The target is a carrier domain-containing protein from Magnetococcaceae.

Target sequence: MQQATIAAILAEAITELNRQLPAESRLQSQDSETILVGEGGVLDSLSLITLFVAVEEQLQEQLDLSLSLLDAMADEGNMAHFHTLGRLTQWLVEQA

Starting nanobody, numbered sequentially along the chain: EVQLVESGGGLVQAGGSLRLSCVASGISVRTSLLAWYRQPPGNERDWVATIQRKVLIYADSVKGRFTVSRDNAKNTLYLQMNSLEPEDTATYYCWDFRRKIWGQGTLVTVSS

A model of the two together, with the target as the first chain:
Amino acid sequence: MQQATIAAILAEAITELNRQLPAESRLQSQDSETILVGEGGVLDSLSLITLFVAVEEQLQEQLDLSLSLLDAMADEGNMAHFHTLGRLTQWLVEQA
Amino acid sequence: EVQLVESGGGLVQAGGSLRLSCVASGISVRTSLLAWYRQPPGNERDWVATIQRKVLIYADSVKGRFTVSRDNAKNTLYLQMNSLEPEDTATYYCWDFRRKIWGQGTLVTVSS
């Protein structure tokens, strides 16, 4: 249940982010191996902040989950969870 | 009610320095996700830097020249701008990402 909701939240946030980006800066895929952060990723820092804020808003509204993704990513040992869409999805399911 | 008020803008020579202030009320600068943006004349607002707790991120164009800091006792966010260039001429704004609130802006003019 929560996995499907979290996946939908991430998908909609990415779709909306892409509408705001020039075509060459957009995420080209939304599968579990899509890179969000780190080597091979296409999102710049502002795009990541924008995406994370949109996701945080929906996590709070739909799941009553209060979370700062920027703070969580900065915490020791957490960066790897943010590397791909699949890793972030799984990590969020564990936080709910 | 949340309010952001920028100040400290002015005319400065290229190579100079200037410090901007953003005084916040209704939120805490210690924990809020705040940003500096700037709008060059005739252009859209460009992101400059973002701060939340221990996370501090800069646009590539200002890395090494601009520094964000805050004074929690005064509930004030600062932007220290060094090695200013004419291309830094803009109205500078404070932004609260989550509440989507802008300050009024403060004009910085860098002359050659």
């Amino acid at each position: 249940m929560q996995q499907a909701t979290i996946a939908a939240i991430l998908a909609e946030a990415i779709t909306e982010l892409n509408r705001q980006l020039p075509a060459e800066s957009r995420l080209q895929s939304q599968d579990s191996e899509t890179i969000l952060v780190g080597e091979g990723g296409v999102l710049d820092s502002l795009s990541l902040i924008t995406l994370f804020v949109a996701v945080e808003e929906q996590l709070q509204e739909q799941l009553d989950l209060s979370l700062s993704l920027l703070d969580a990513m900065a915490d020791e040992g957490n960066m790897a969870h943010f590397h791909t869409l699949g890793r972030l999805t799984q990590w969020l399911v564990e936080q709910a | 009610e949340v309010q952001l008020v920028e100040s400290g803008g002015g005319l400065v020579q290229a190579g100079g320095s200037l410090r901007l202030s953003c005084v916040a009320s209704g939120i805490s600068v210690r924990t809020s996700l705040l940003a500096w943006y700037r709008q060059p004349p005739g252009n859209e607002r460009d992101w400059v830097a973002t701060i939340q707790r221990k996370v501090l991120i800069y646009a590539d164009s200002v890395k090494g020249r601009f520094t964000v800091s805050r004074d929690n006792a005064k509930n004030t966010l600062y932007l220290q701008m060094n090695s200013l260039e004419p291309e830094d001429t803009a109205t500078y704004y404070c932004w609260d990402f989550r509440r989507k609130i802008w300050g009024q802006g403060t004009l910085v003019t860098v002359s050659s």

All structures and effects on binding described here are computed estimates, and none has been tested experimentally.

Introduced into the starting binder, Gln52Arg is a large setback for predicted binding. The original glutamine, in CDR2, hydrogen-bonds to the target's Ser68 and Asp71. Arginine might seem a natural partner for an aspartate, but this variant yields no reliable model of the complex, so the cause cannot be read from its contacts.

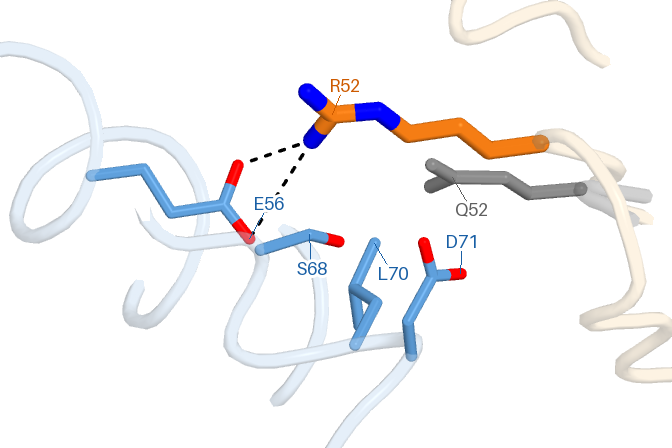
Gln52Arg near the target's Glu56, Ser68, Leu70 and Asp71, with the old side chain in gray, the new one in orange and target residues in blue. Each close-up shows one of several predicted models, with close polar atoms joined by dashes; some don't hold up in repeat predictions, and the text doesn't count them.

In silico, the Gln52Leu variant's affinity declines sharply relative to the incumbent, the best design so far. Its placement on the target is also uncertain. Leucine's side chain cannot form the hydrogen bonds that glutamine makes to the target's Ser68 and Asp71, which plausibly accounts for the loss.

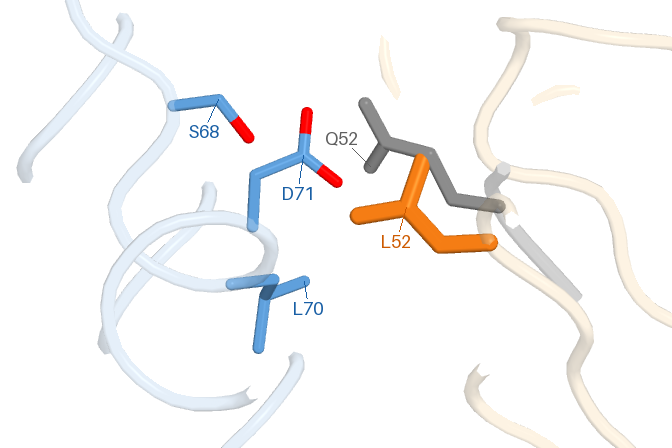
Gln52Leu beside the target's Ser68, Leu70 and Asp71.

With Leu33Thr/Arg53Pro in place, predicted binding falls steeply. The binder's Leu33, in CDR1, only grazes the target's Ile49, Val53 and Leu70, while its Arg53, in CDR2, forms a salt bridge with the target's Asp71. Threonine offers less hydrophobic surface, and proline removes the charge and constrains the backbone. No dependable pose emerges, and either change could be responsible.

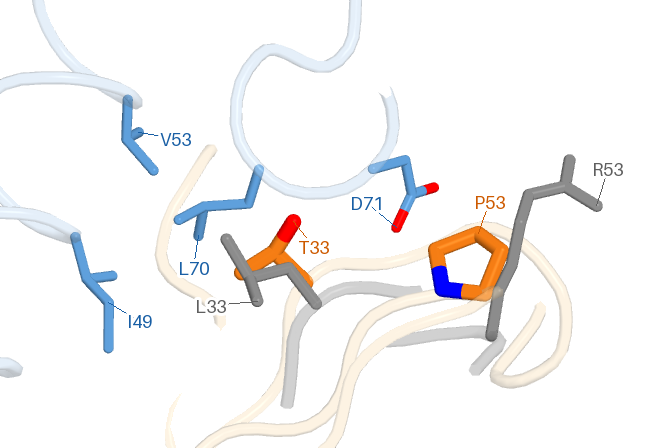
Leu33Thr/Arg53Pro with the target's Ile49, Val53, Leu70 and Asp71.

The bottom line on Ile57Ala is poorer predicted binding. The isoleucine, in CDR2, rests against the target's Ile49, whereas alanine merely brushes the target's Ser45. The binder's Trp47 also loses its contact with Ser45, and its Gln52 no longer nestles against the target's Asp71. A methyl group appears too small to fill this space.

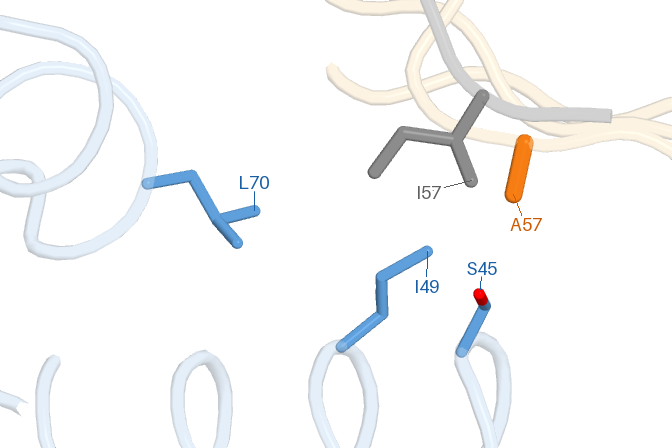
Ile57Ala near the target's Ser45, Ile49 and Leu70.

Introduced into this binder, Arg98Gln is a major setback for modeled binding. The arginine, in CDR3, forms a salt bridge with the target's Glu56, and the variant cannot be placed with confidence. Glutamine is shorter and neutral, so it probably gives up that link without supplying a good replacement.

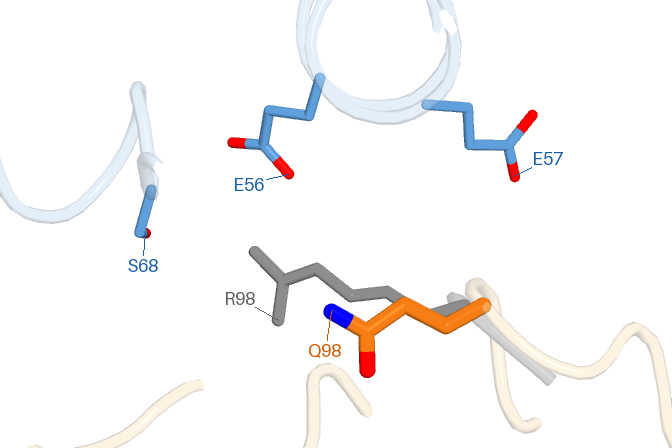
Arg98Gln with the target's Glu56, Glu57 and Ser68.

The Ile57Arg/Arg98Lys variant's computed affinity drops far below the incumbent's, and no trustworthy complex results. The first change puts a charge where isoleucine lay against the target's hydrophobic Ile49. The second keeps a positive charge for the target's Glu56 but alters its reach and geometry. Their separate effects are unknown.

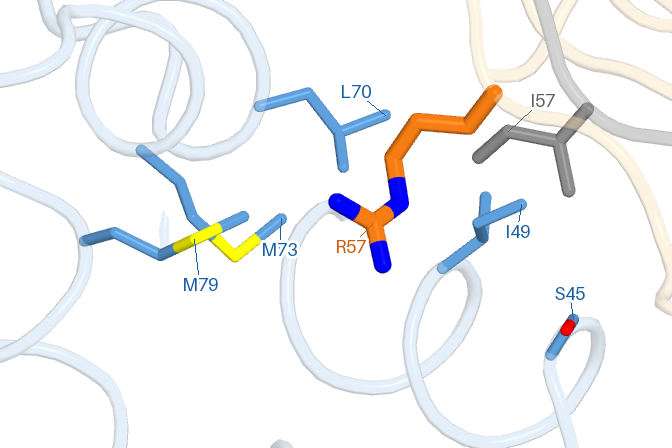
Ile57Arg near the target's Ser45, Ile49, Leu70, Met73 and Met79.

With Arg98Tyr in place, predicted binding rises. The salt bridge to the target's Glu56 gives way to a hydrogen bond, and the tyrosine also lies against that glutamate. Elsewhere, the binder's Phe97 gains contact with the target's Val53, while its Gln52 loses the hydrogen bond to the target's Asp71. Positive charge is evidently dispensable at position 98, where a ring with a polar tip seems to serve better. This variant becomes the incumbent.

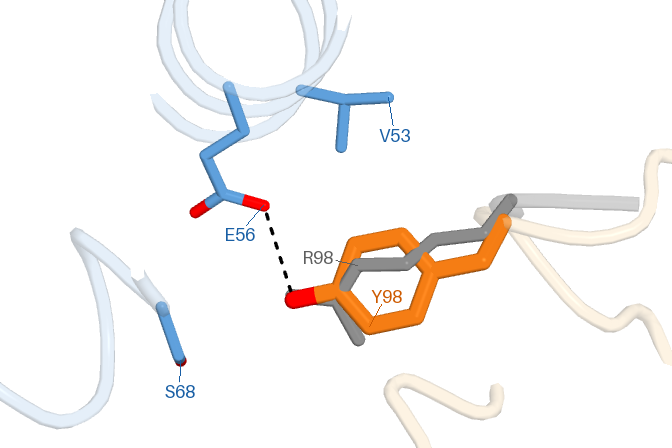
Arg98Tyr beside the target's Val53, Glu56 and Ser68.

For Gln52Arg/Ile57Leu, the bottom line is improved predicted binding. In the incumbent, Gln52 hydrogen-bonds to the target's Ser68. Arginine instead lies along the target's Leu70 and Asp71 and forms a salt bridge with the latter. At binder position 57, isoleucine's contacts with the target's Ile49 and Leu70 become leucine's contacts with Ser45 and Ile49, and the binder's framework Trp47 now reaches Ile49 too.

Gln52Arg alone fared badly in the starting design, so its value seems to depend on context, perhaps on the binder's Leu57, its Tyr98 or both. Neither change can take sole credit, and both are carried forward.

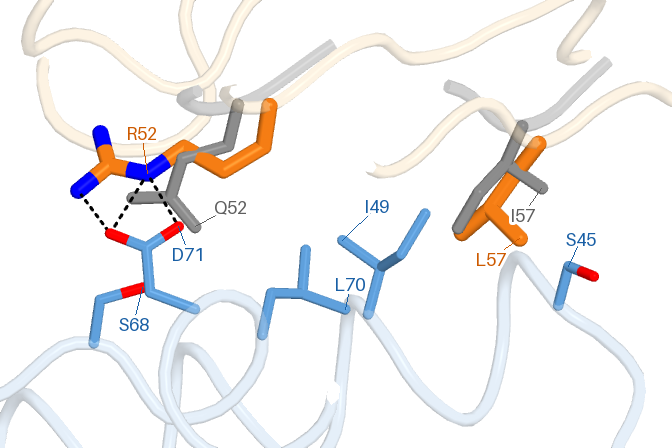
Gln52Arg/Ile57Leu with the target's Ser45, Ile49, Ser68, Leu70 and Asp71.

Introduced into the new incumbent, Arg52Tyr/Phe97Asp is a severe setback for predicted binding. Tyrosine cannot keep arginine's salt bridge to the target's Asp71, and aspartate brings a charge to where the CDR3 phenylalanine covered the target's Leu46 and Ile49. Either could be costly, and the pose is too uncertain to tell them apart.

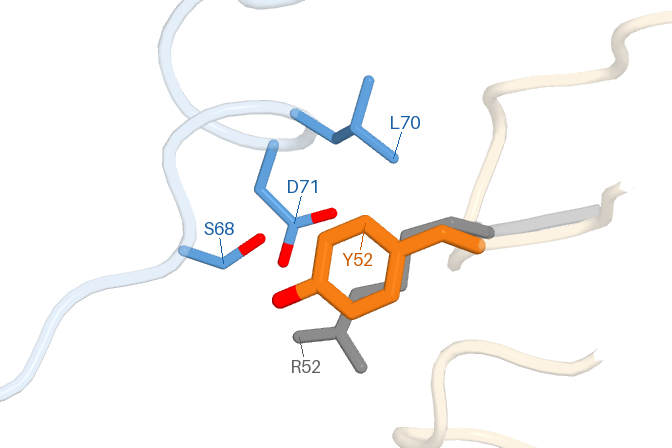
Arg52Tyr, with the variant laid onto the earlier design's pose, near the target's Ser68, Leu70 and Asp71.

In silico, the Phe97Trp variant's affinity is about on par with the incumbent's. Tryptophan keeps phenylalanine's contacts with the target's Leu46 and Ile49 and extends to the target's Thr50 and Val53. This helical surface apparently has room for a larger ring, but the added contact brings no clear predicted gain, and Phe97 stays.

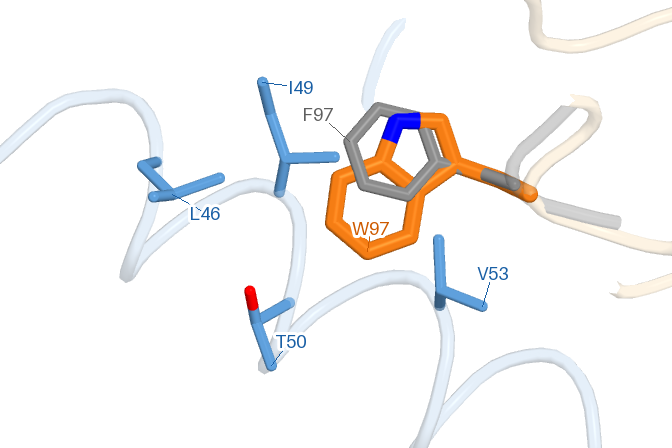
Phe97Trp against the target's Leu46, Ile49, Thr50 and Val53.

With Arg53Asn in place, modeled binding rises. In the incumbent, the binder's Arg53 touches the target's Asp71 but no longer forms a salt bridge with it, while asparagine makes a hydrogen bond to it. With the binder's Arg52 already pairing with that aspartate, a short neutral partner may fit better than a second long cation. The change is kept.

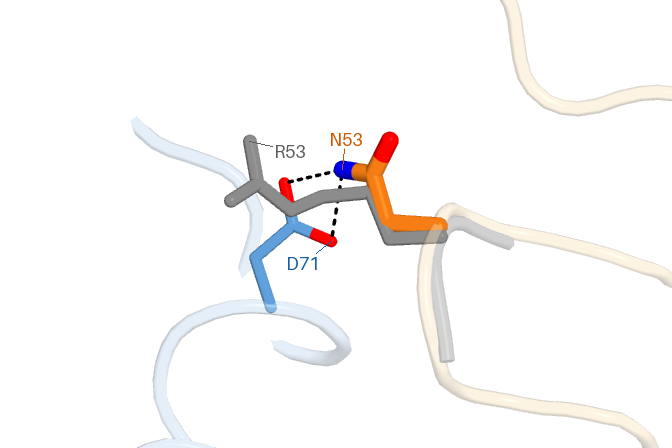
Arg53Asn beside the target's Asp71.

The bottom line on Val55Ile/Phe97Leu is much poorer predicted binding. The binder's Val55, in CDR2, sits against the target's Leu70, and its Phe97 spans the target's Leu46, Ile49 and Val53. Both replacements are hydrophobic, yet no convincing pose is found. Extra bulk at 55 or loss of the ring at 97 could each be the cause.

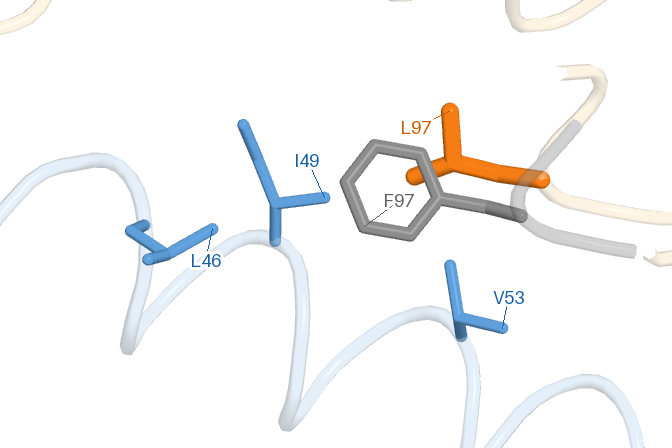
Phe97Leu near the target's Leu46, Ile49 and Val53.

Introduced into this binder, Tyr98Phe is a large setback for computed binding. The ring still meets the target's Val53, but the hydrogen bond to the target's Glu56 is gone. Since the two side chains differ only by a hydroxyl, the comparison strongly suggests that this polar link matters.

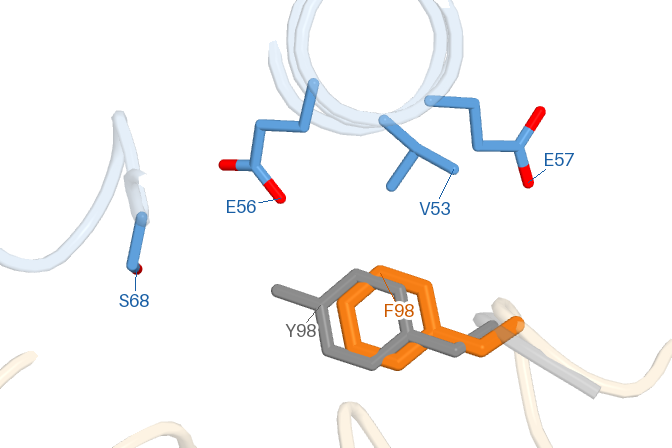
Tyr98Phe with the target's Val53, Glu56, Glu57 and Ser68.

The Phe97Tyr variant's modeled affinity declines steeply relative to the incumbent. Tyrosine keeps contact with the target's Ile49 and Val53 but loses Leu46, and the binder's Tyr98 comes away from Val53. Size alone is an unlikely explanation, as tryptophan was tolerated. More probably, a hydroxyl at the ring's tip sits poorly on this hydrophobic patch.

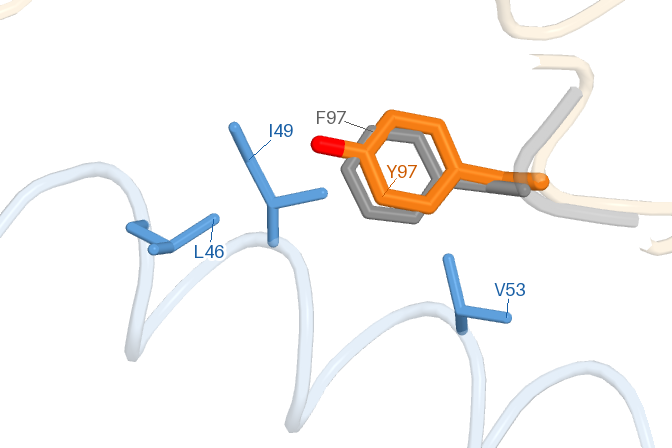
Phe97Tyr near the target's Leu46, Ile49 and Val53.

With Tyr98Gln in place, predicted binding falls sharply. Glutamine keeps neither tyrosine's contact with the target's Val53 nor its hydrogen bond to Glu56, and only skims the target's Glu57. The binder's Asn53 gains some contact with the target's Asp71, which does not compensate. Polarity alone seems insufficient at position 98, where the side chain must also reach its partner.

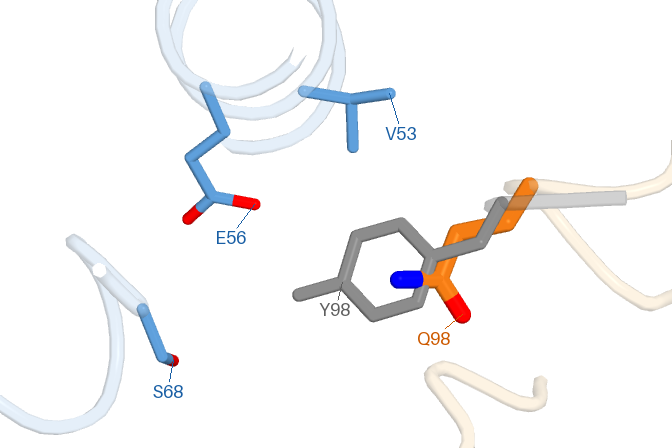
Tyr98Gln beside the target's Val53, Glu56 and Ser68.

For Arg52His, the bottom line is far weaker predicted binding. Like the incumbent's arginine, histidine hydrogen-bonds to the target's Ser68 and touches Leu70, but the salt bridge to Asp71 becomes a hydrogen bond. The binder's Asn53 settles against Asp71, while its Phe97 loses the target's Val53. Histidine is shorter and mostly uncharged, so the lost ion pair is a likely cause.

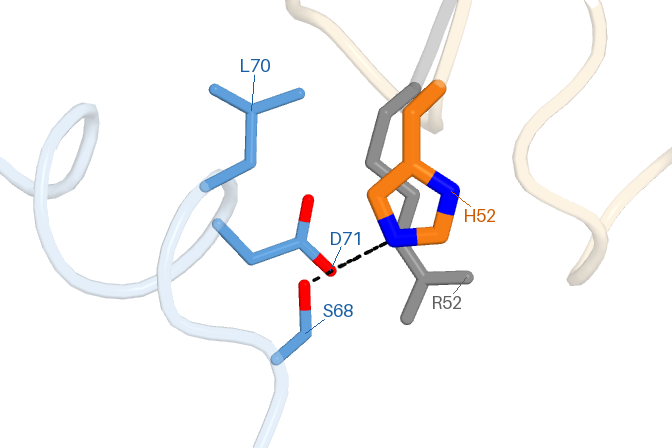
Arg52His with the target's Ser68, Leu70 and Asp71.

Introduced into the incumbent, Val55Leu is a setback for predicted binding. Leucine touches the target's Leu70 just as valine does, but the binder's Arg52 loses its hydrogen bond to the target's Ser68, and its Phe97 loses the target's Val53. The larger side chain may nudge the binder out of position.

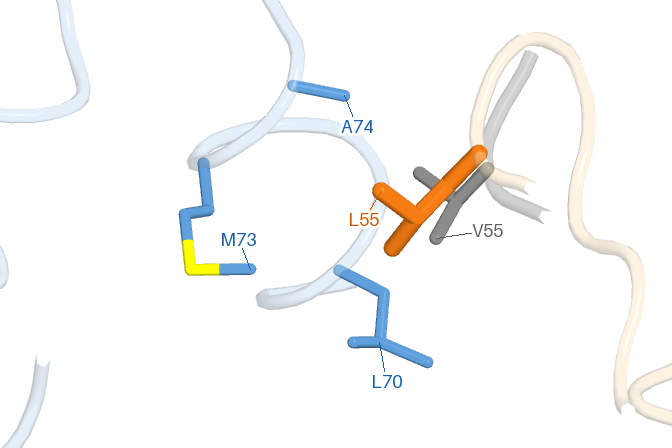
Val55Leu near the target's Leu70, Met73 and Ala74.

The best design overall carries Gln52Arg/Arg53Asn/Ile57Leu/Arg98Tyr. Its interface is modeled with confidence, and its predicted binding is far better than the starting nanobody's.

Final sequence: EVQLVESGGGLVQAGGSLRLSCVASGISVRTSLLAWYRQPPGNERDWVATIRNKVLLYADSVKGRFTVSRDNAKNTLYLQMNSLEPEDTATYYCWDFYRKIWGQGTLVTVSS

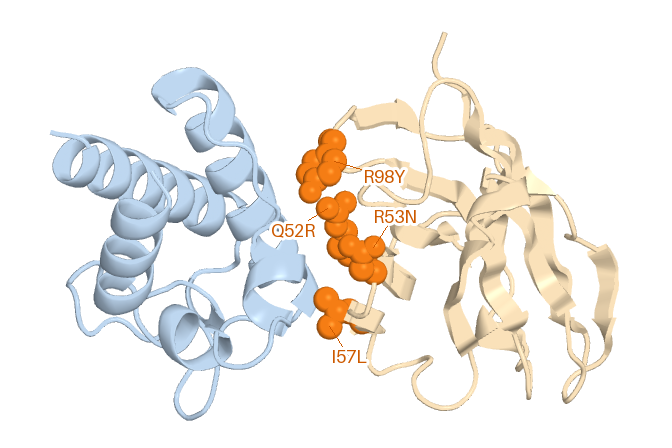
The final complex, with the target in pale blue, the binder in pale orange and the side chains that differ from the start as orange spheres.

The predictions favor a binder that covers the target's hydrophobic helical residues and pairs with the acidic ones alongside them. The binder's Trp47, Thr50, Leu57 and Phe97 converge on the target's Ile49, with Phe97 also spanning Leu46 and Val53. Position 97 does best with phenylalanine or tryptophan, and position 57 with a hydrophobic side chain of about leucine's size. The binder's Leu33 and compact Val55 meet the target's Leu70.

Among the polar contacts, the models favor arginine at binder position 52, at least alongside Leu57 and Tyr98, and asparagine at 53, both engaging the target's Asp71. Position 98 does best with tyrosine, whose ring meets the target's Val53 while its hydroxyl bonds to Glu56. The binder's Lys100 forms a salt bridge with the target's Glu57, though it was never varied.

On the binder, the predictions argue against leucine or histidine at 52, leucine at 55, alanine at 57, tyrosine at 97, and phenylalanine or glutamine at 98. Variants that put a charge at 57 or 97 also fare badly, although each carries a second change that may share the blame.